The target was an immunoglobulin V-set domain-containing protein from Amniota.

Target sequence: MYELVCFPTLGLYTVNAVYGDTITMPCRLEVPDGLMFGKWKYEMPNGSPVFIAFRSSTKKNVQYDDVPEYKDRLSLSENYTLSIKNARISDEKRFVCMLVTEDDVFEEPTIVKVFSK

Starting nanobody, numbered sequentially along the chain: QVQLVESGGGSVQAGGSLRLSCAASGNTQILHAMGWFRQGPGKEREGVASIQLDSGRTYYTDSVKGRFTISQDNAKNTIYLQMNSLKPEDTAMYFCAGRWGPPSDNIPASQYEYWGRGTQVTVSS

In silico complex, binder last:
């Protein structure tokens, strides 16, 4: 049974983007020893997660979930920074980076706000 | 630490059906996808079907489309393979597998991190 790791006290980190620009969200978690992989997800209004990007720490292989809204818009860096091209109002979501080790899951949220012109 | 245990294998005559089950236990929250693979005599292990656990999206190899159905019961951390219209060519050891990332439509074994011990399916003519 894996032990849940307490997350840091939530100071909601917000990324402000202008419509049409690239949204850049660093994963602000300290990279843990023994990292296996990292992911990004967003939360639906009902609380359910939708995963969108994955990167294994042992391979430089990055994969993106088949989520039509984000097709061809995502880039996940080696340091787990997520970029979303061509920002839209529908990108205003609570995004969460996840870093996973053998024993622990670390998560940190980022709120996206999109401003027109 | 994820453990995968297959069940439901056996012998059946051509045209028959079998349903395989794979129960996942341990830290199953780290699994993003699960799938079924098979290895026939003298052949390499090949992908059969996969399912993305959060969305239910499925992929199948061409030779089983329309005959096999992968499904899941998230409350039991279990996936199934319903195999209908079985052919002698379907004879193989069937393996359950799990992975950290999203599945690919070609179901490559090299992307899967966790494996069961397998269950034998034998289809006689």
């Amino acid at each position: 049974m894996y032990e849940l790791v307490c997350f840091p006290t939530l100071g909601l980190y917000t990324v402000n983007a202008v419509y049409g620009d690239t949204i850049t969200m660093p994963c602000r978690l300290e990279v843990p020893d023994g990292l296996m992989f990292g992911k990004w997800k967003y939360e639906m209004p009902n609380g359910s997660p939708v995963f969108i990007a994955f990167r294994s720490s042992t391979k430089k292989n990055v994969q993106y979930d088949d989520v039509p809204e984000y097709k061809d818009r995502l880039s996940l860096s080696e340091n787990y920074t997520l970029s979303i091209k061509n920002a839209r109002i529908s990108d205003e979501k609570r995004f969460v980076c996840m870093l996973v080790t053998e024993d622990d899951v670390f998560e940190e949220p980022t709120i996206v706000k999109v401003f027109s012109k | 630490q994820v453990q995968l245990v297959e069940s439901g294998g056996g012998s059946v005559q051509a045209g028959g059906s079998l349903r395989l089950s794979c129960a996942a236990s341990g830290n199953t929250q780290i699994l993003h996808a699960m799938g079924w693979f098979r290895q026939g005599p003298g052949k390499e292990r090949e992908g059969v079907a996969s399912i993305q656990l959060d969305s239910g999206r499925t992929y199948y190899t061409d030779s089983v489309k329309g005959r096999f159905t992968i499904s899941q019961d998230n409350a039991k951390n279990t996936i199934y393979l319903q195999m209908n219209s079985l052919k002698p060519e379907d004879t193989a050891m069937y393996f359950c597998a799990g992975r950290w990332g999203p599945p690919s439509d070609n179901i490559p074994a090299s992307q899967y991190e966790y494996w069961g011990r397998g269950t034998q399916v034998t289809v006689s003519s």

All structures and outcomes here came from prediction, and no affinity was measured.

The first variant made D54S in CDR2 and G101S in CDR3 of the starting design, the initial template. Asp54 had grazed target Phe51, and Gly101 had grazed target Phe54. The variant was predicted to bind worse. It had no reliable pose, so neither serine could be assessed, although replacing glycine may have restricted the CDR3 backbone.

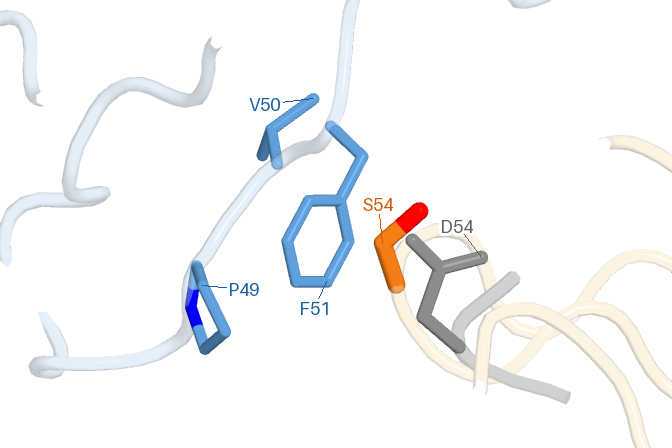
D54S near target Pro49, Val50 and Phe51, with the old side chain gray, the new one orange and target residues blue. Throughout, dashed lines are the polar contacts of just the one model drawn; only those that persist from model to model count as bonds in the text.

I30K in CDR1 was paired with G101W. Ile30 had lightly touched target Met36, Phe37, Lys39 and Val100, while Gly101 lay at the edge of target Phe54. The calculation strongly disfavored the pair. No dependable complex emerged. Lysine may have been a poor match for a greasy patch beside another positive charge, or tryptophan may have crowded the loop.

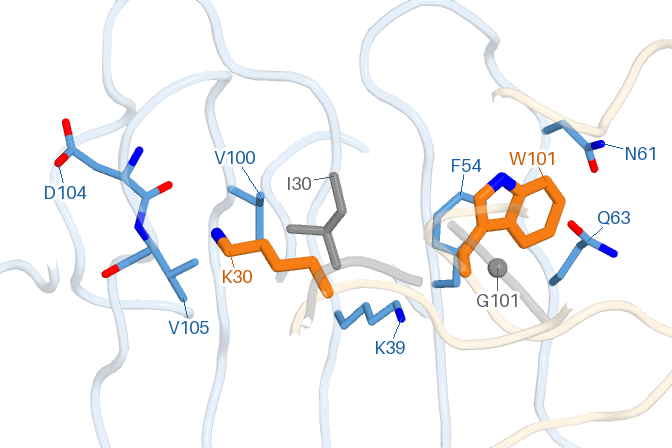
G101W and I30K overlaid on the template's pose, near target Lys39, Phe54, Gln63 and Val100.

Next came N27E in CDR1 and P102Y in CDR3. Asn27 had brushed target Glu102, and Pro102 had rested against target Phe54, Gln63 and Asp65. Predicted binding was far worse, with no trustworthy pose. Repulsion between the glutamates and loss of the backbone constraint supplied by proline were both plausible causes.

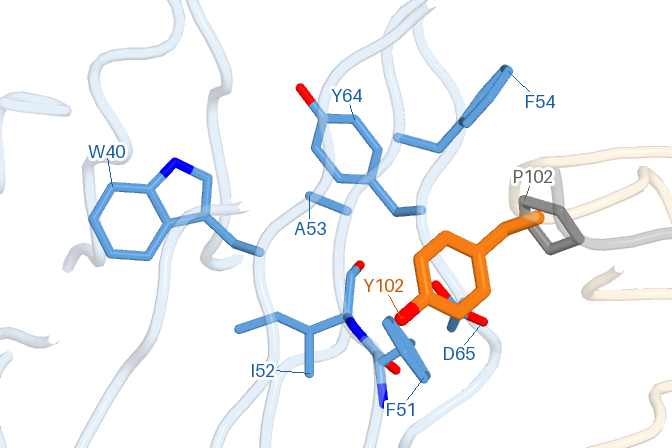
P102Y overlaid on the template's pose, near target Phe51, Phe54, Tyr64 and Asp65.

Another variant combined D54S with Q111D in CDR3. Asp54 had made slight contact with target Phe51, as had Gln111 with target Gln63. This variant was predicted to bind far better and became the template, carrying both changes forward. Asp111 formed a hydrogen bond to target Gln63, whose amide suits a carboxylate partner, while Ser54 had no lasting contact. The new bond probably helped, but removing the charge at binder position 54 may also have mattered.

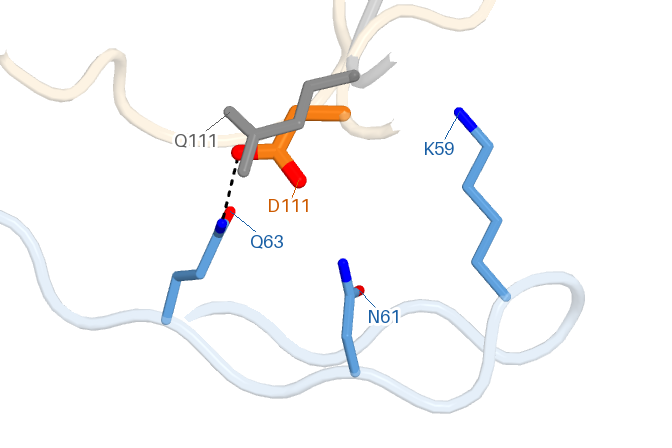
Q111D near target Lys59, Asn61 and Gln63.

W100Q and P102Y changed the middle of CDR3. Trp100 had packed against target Met36, Phe37 and Phe54, with a backbone hydrogen bond to target Lys39, and Pro102 had lain on target Phe54, Gln63 and Asp65. The calculation heavily disfavored this variant and could not place it reliably. Glutamine probably could not replace a broad indole ring on hydrophobic surface, though the proline was lost too.

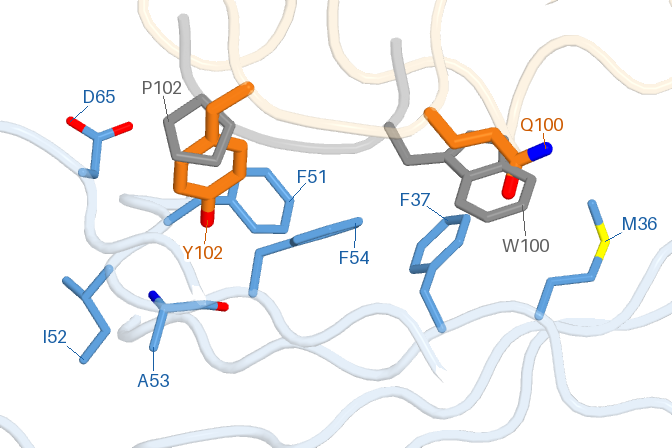
P102Y and W100Q near target Met36, Phe37, Phe51, Phe54 and Asp65.

N27S was tried with S110T in CDR3. Asn27 had just reached target Glu102, and the backbone of Ser110 had hydrogen-bonded to target Lys59. The variant was predicted to bind much worse. Both contacts persisted, and binder His32 even gained a hydrogen bond to target Lys39, so the contacts did not explain the loss.

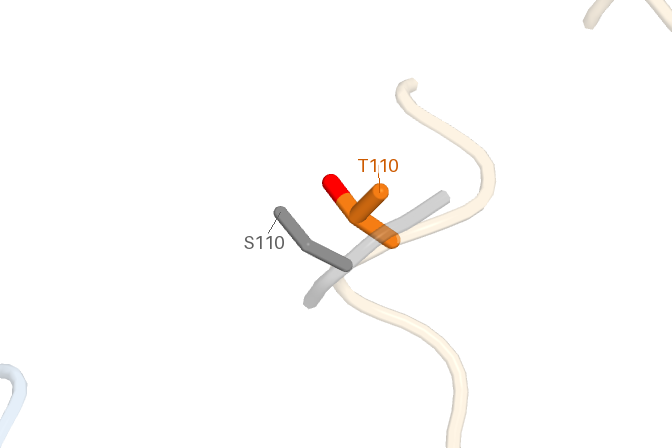
S110T, with no target residue close enough to be drawn.

G101Y and D111S replaced the glycine skimming target Phe54 and the aspartate bonded to target Gln63. The result was strongly disfavored by the calculation, and its pose was uncertain. Serine, shorter and uncharged, may have failed to hold the glutamine, while tyrosine may have distorted the loop.

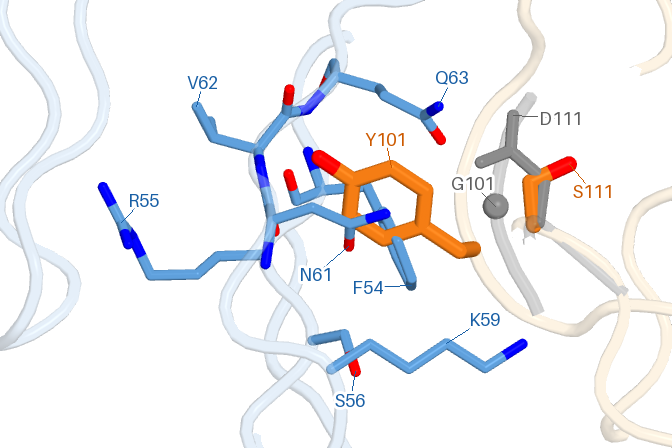
G101Y and D111S overlaid on the template's pose, near target Phe54, Lys59, Asn61 and Gln63.

D111S was also paired with Y59A in CDR2. Binder Tyr59 had made marginal contact with target Asp66, and Asp111 had supplied the hydrogen bond to target Gln63. This variant was predicted to bind far worse. No credible pose was found. The second setback with D111S suggested that the carboxylate mattered, but removing the tyrosine ring could also have weakened the nanobody's own packing.

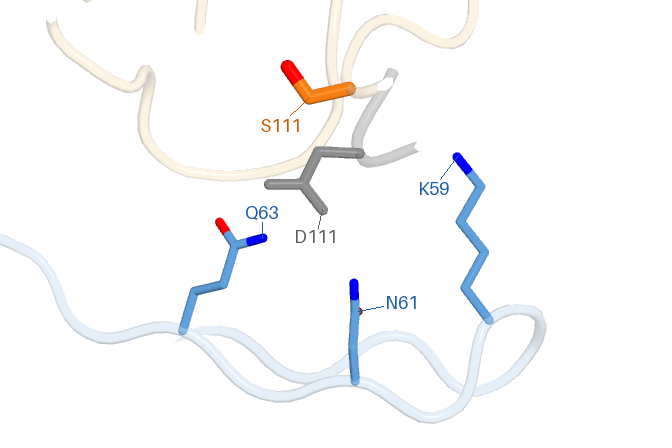
D111S near target Lys59, Asn61 and Gln63.

H32Q in CDR1 accompanied E113Y in CDR3. His32 had packed on target Phe51 and hydrogen-bonded to target Asp65, while Glu113 had formed a salt bridge with target Lys59. The calculation disfavored the pair by a wide margin, leaving the binding mode unresolved. Glutamine lacks histidine's ring and tyrosine lacks glutamate's charge, so either change could have removed an anchor.

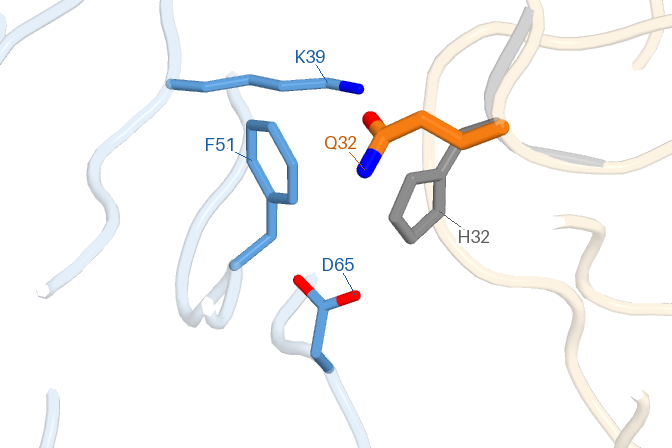
H32Q overlaid on the template's pose, near target Lys39, Phe51 and Asp65.

G101W and E113V altered the glycine beside target Phe54 and the glutamate paired with target Lys59. Binding was predicted to be much worse, and no convincing complex formed. Valine cannot make a salt bridge, and a bulky replacement for glycine was again a possible source of strain.

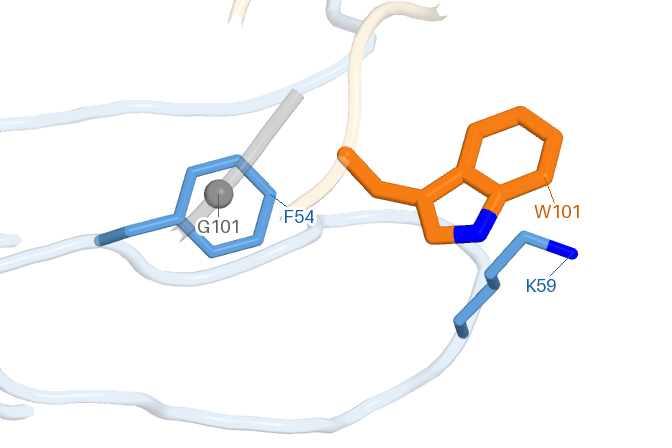
G101W near target Phe54 and Lys59.

I30V shortened a side chain that grazed target Met36 and Phe37, while P102L replaced the ring lying on target Phe54, Gln63 and Asp65. The calculation strongly disfavored the variant and gave no reliable placement. Both changes kept hydrophobic character, which suggested that reach at binder position 30 or loop shape at 102 mattered as well.

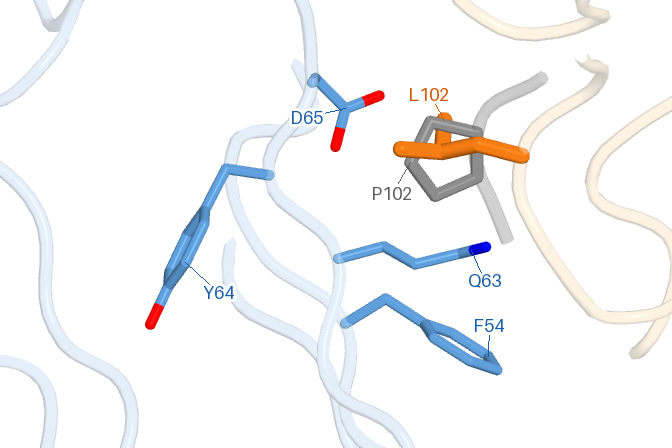
P102L near target Phe54, Gln63, Tyr64 and Asp65.

G101R and Y112F changed CDR3 residues that lightly touched target Phe54 and Lys59, respectively. This pair was predicted to bind far worse. Its pose could not be trusted. Arginine added bulk and positive charge in place of glycine, perhaps the greater disturbance, although the lost tyrosine hydroxyl could not be dismissed.

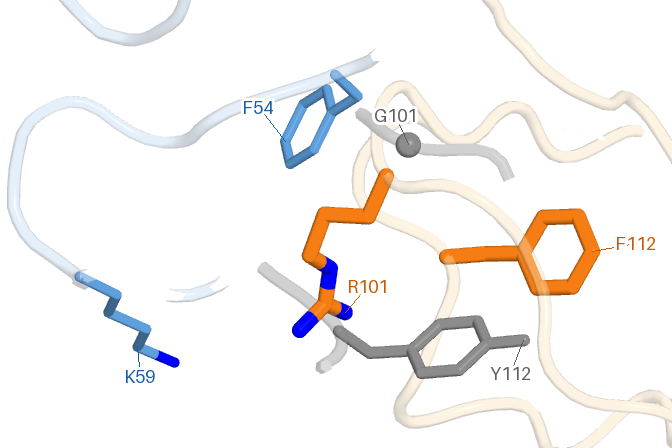
G101R and Y112F near target Phe54 and Lys59.

H32F was combined with R99S in CDR3. His32 had contacted target Phe51 and Asp65, and Arg99 had hydrogen-bonded to target Gln63. The variant was heavily disfavored by the calculation, with no settled pose. Phenylalanine kept a ring but could not donate a hydrogen bond to the aspartate, and serine was probably too short to reach the glutamine.

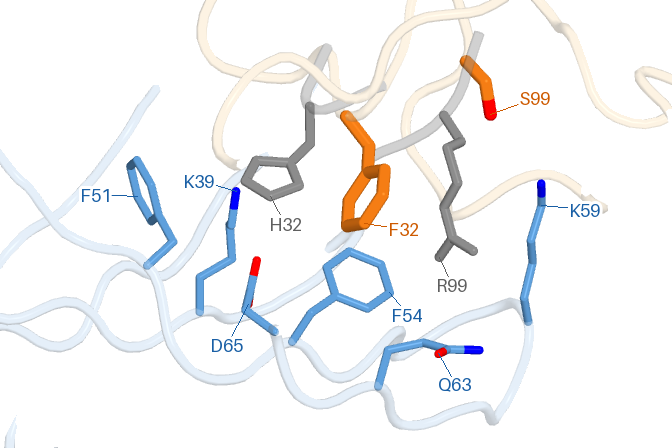
H32F and R99S near target Lys39, Phe51, Gln63 and Asp65.

I30F came with Q52D in CDR2. Ile30 had brushed target Met36 and Phe37, and Gln52 had only just met target Asp65. The calculation favored this variant, which became the template with both changes retained. Phe30 packed against target Met36, Val100 and Glu102, and binder His32 gained a hydrogen bond to target Lys39. Fuller coverage of the hydrophobic patch was the likelier benefit, since Asp52 sat near the like charge of target Asp65, but neither change was tested alone.

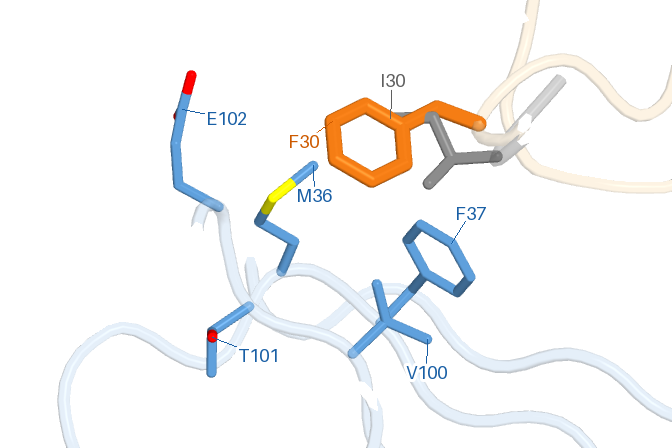
I30F near target Met36, Phe37, Val100, Thr101 and Glu102.

R99W and G101Y replaced the arginine bonded to target Gln63 and the glycine bordering target Phe54. Predicted binding was far worse, and the nanobody had no clear placement. Large rings on both sides of binder Trp100 may have disrupted its fit, besides costing the arginine's hydrogen bond.

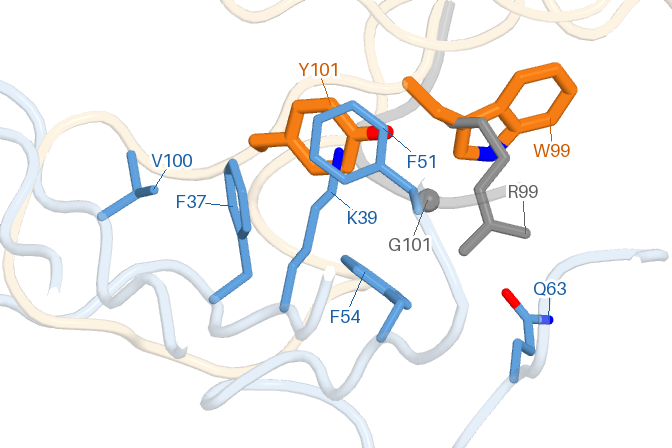
G101Y and R99W overlaid on the template's pose, near target Phe37, Lys39, Phe51, Phe54 and Gln63.

R57N in CDR2 was joined by P102F. Arg57 had packed against target Asp66 and formed a salt bridge with it, while Pro102 had covered target Phe54, Gln63 and Asp65. The variant was predicted to bind worse. Binder Phe102 spread across target residues 51 to 54 and 63 to 65, adding a backbone hydrogen bond to Gln63. However, Asn57 made no persistent contact, and the bonds from binder His32 to target Asp65 and from binder Asp111 to target Gln63 disappeared. Broader packing apparently did not make up for the lost polar contacts.

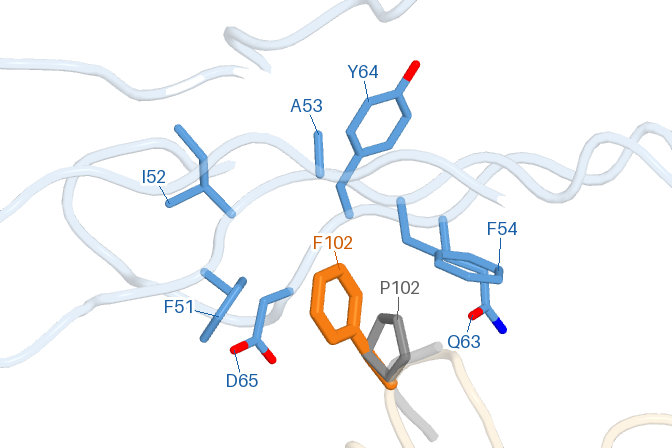
P102F near target Phe51, Ile52, Ala53, Phe54, Gln63, Tyr64 and Asp65.

F30I and R99L replaced the ring on target Met36, Val100 and Glu102 and the arginine bonded to target Gln63. The calculation disfavored the pair. Ile30 packed only on target Phe37, and Leu99 had no stable contact. This was consistent with a preference for phenylalanine at binder position 30, though the lost hydrogen bond could equally have accounted for it.

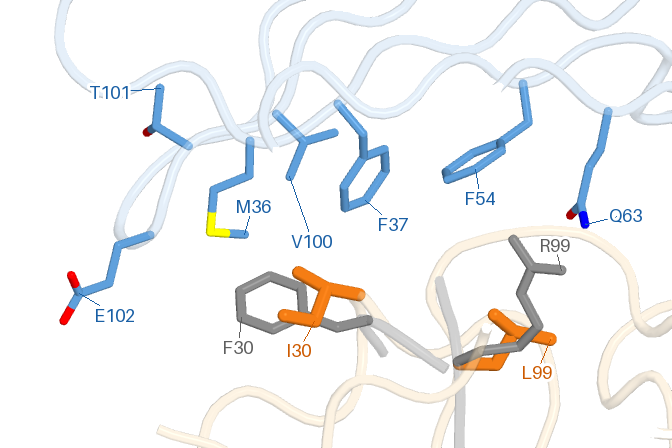
F30I and R99L near target Met36, Phe37, Gln63, Val100 and Glu102.

R57I and G101S changed the salt-bridge partner of target Asp66 and the glycine next to target Phe54. This variant was predicted to bind worse. Ser101 packed on the phenylalanine, but Ile57 only grazed the aspartate, and binder Asp111 lost its bond to target Gln63. A small side chain could therefore fit at binder position 101, but its added contact apparently did not offset the polar losses.

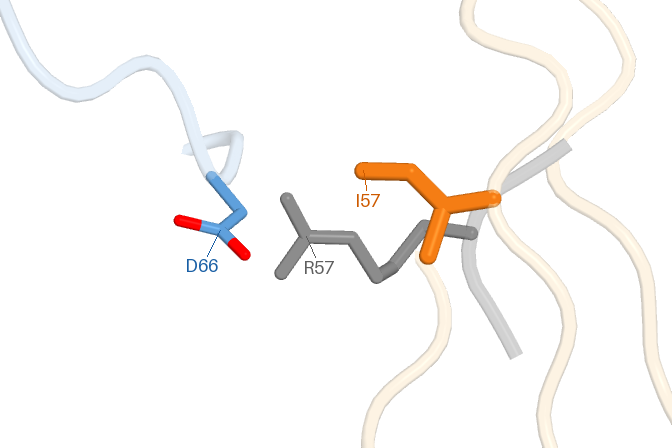
R57I near target Asp66.

The best design overall carried I30F, Q52D, D54S and Q111D. It had a confidently modelled interface and was predicted to bind far better than the starting nanobody.

Final sequence: QVQLVESGGGSVQAGGSLRLSCAASGNTQFLHAMGWFRQGPGKEREGVASIDLSSGRTYYTDSVKGRFTISQDNAKNTIYLQMNSLKPEDTAMYFCAGRWGPPSDNIPASDYEYWGRGTQVTVSS

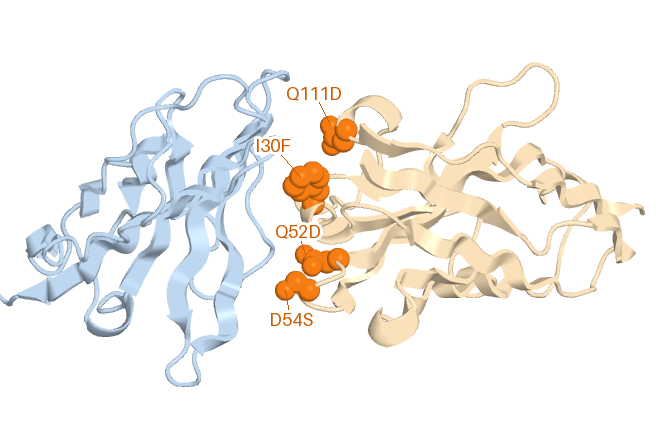
The final complex, with the target pale blue, the binder pale orange and side chains that differ from the start as orange spheres.

The predictions favored a binder that covered the target's hydrophobic surface with rings: Trp100 on target Met36, Phe37 and Phe54, Phe30 on target Met36 and Val100, and Pro102 on target Phe54. Binder His32 combined packing on target Phe51 with hydrogen bonds to target Lys39 and Asp65. Around these, the favored design matched polar partners: binder Arg57 with target Asp66, binder Glu113 with target Lys59, and binder Arg99 and Asp111 with target Gln63. Backbone hydrogen bonds from binder Gln1 to target Glu102, and from binder Ser110 and Asp111 to target Lys59, added support.

The calculation disfavored every variant that replaced binder Gly101 or Pro102, especially those with bulk at 101, and every variant that gave up a salt bridge, even when packing grew elsewhere. Binder Asp52 remained a possible liability beside target Asp65. Because all changes came in pairs, these preferences for individual positions remained inferences.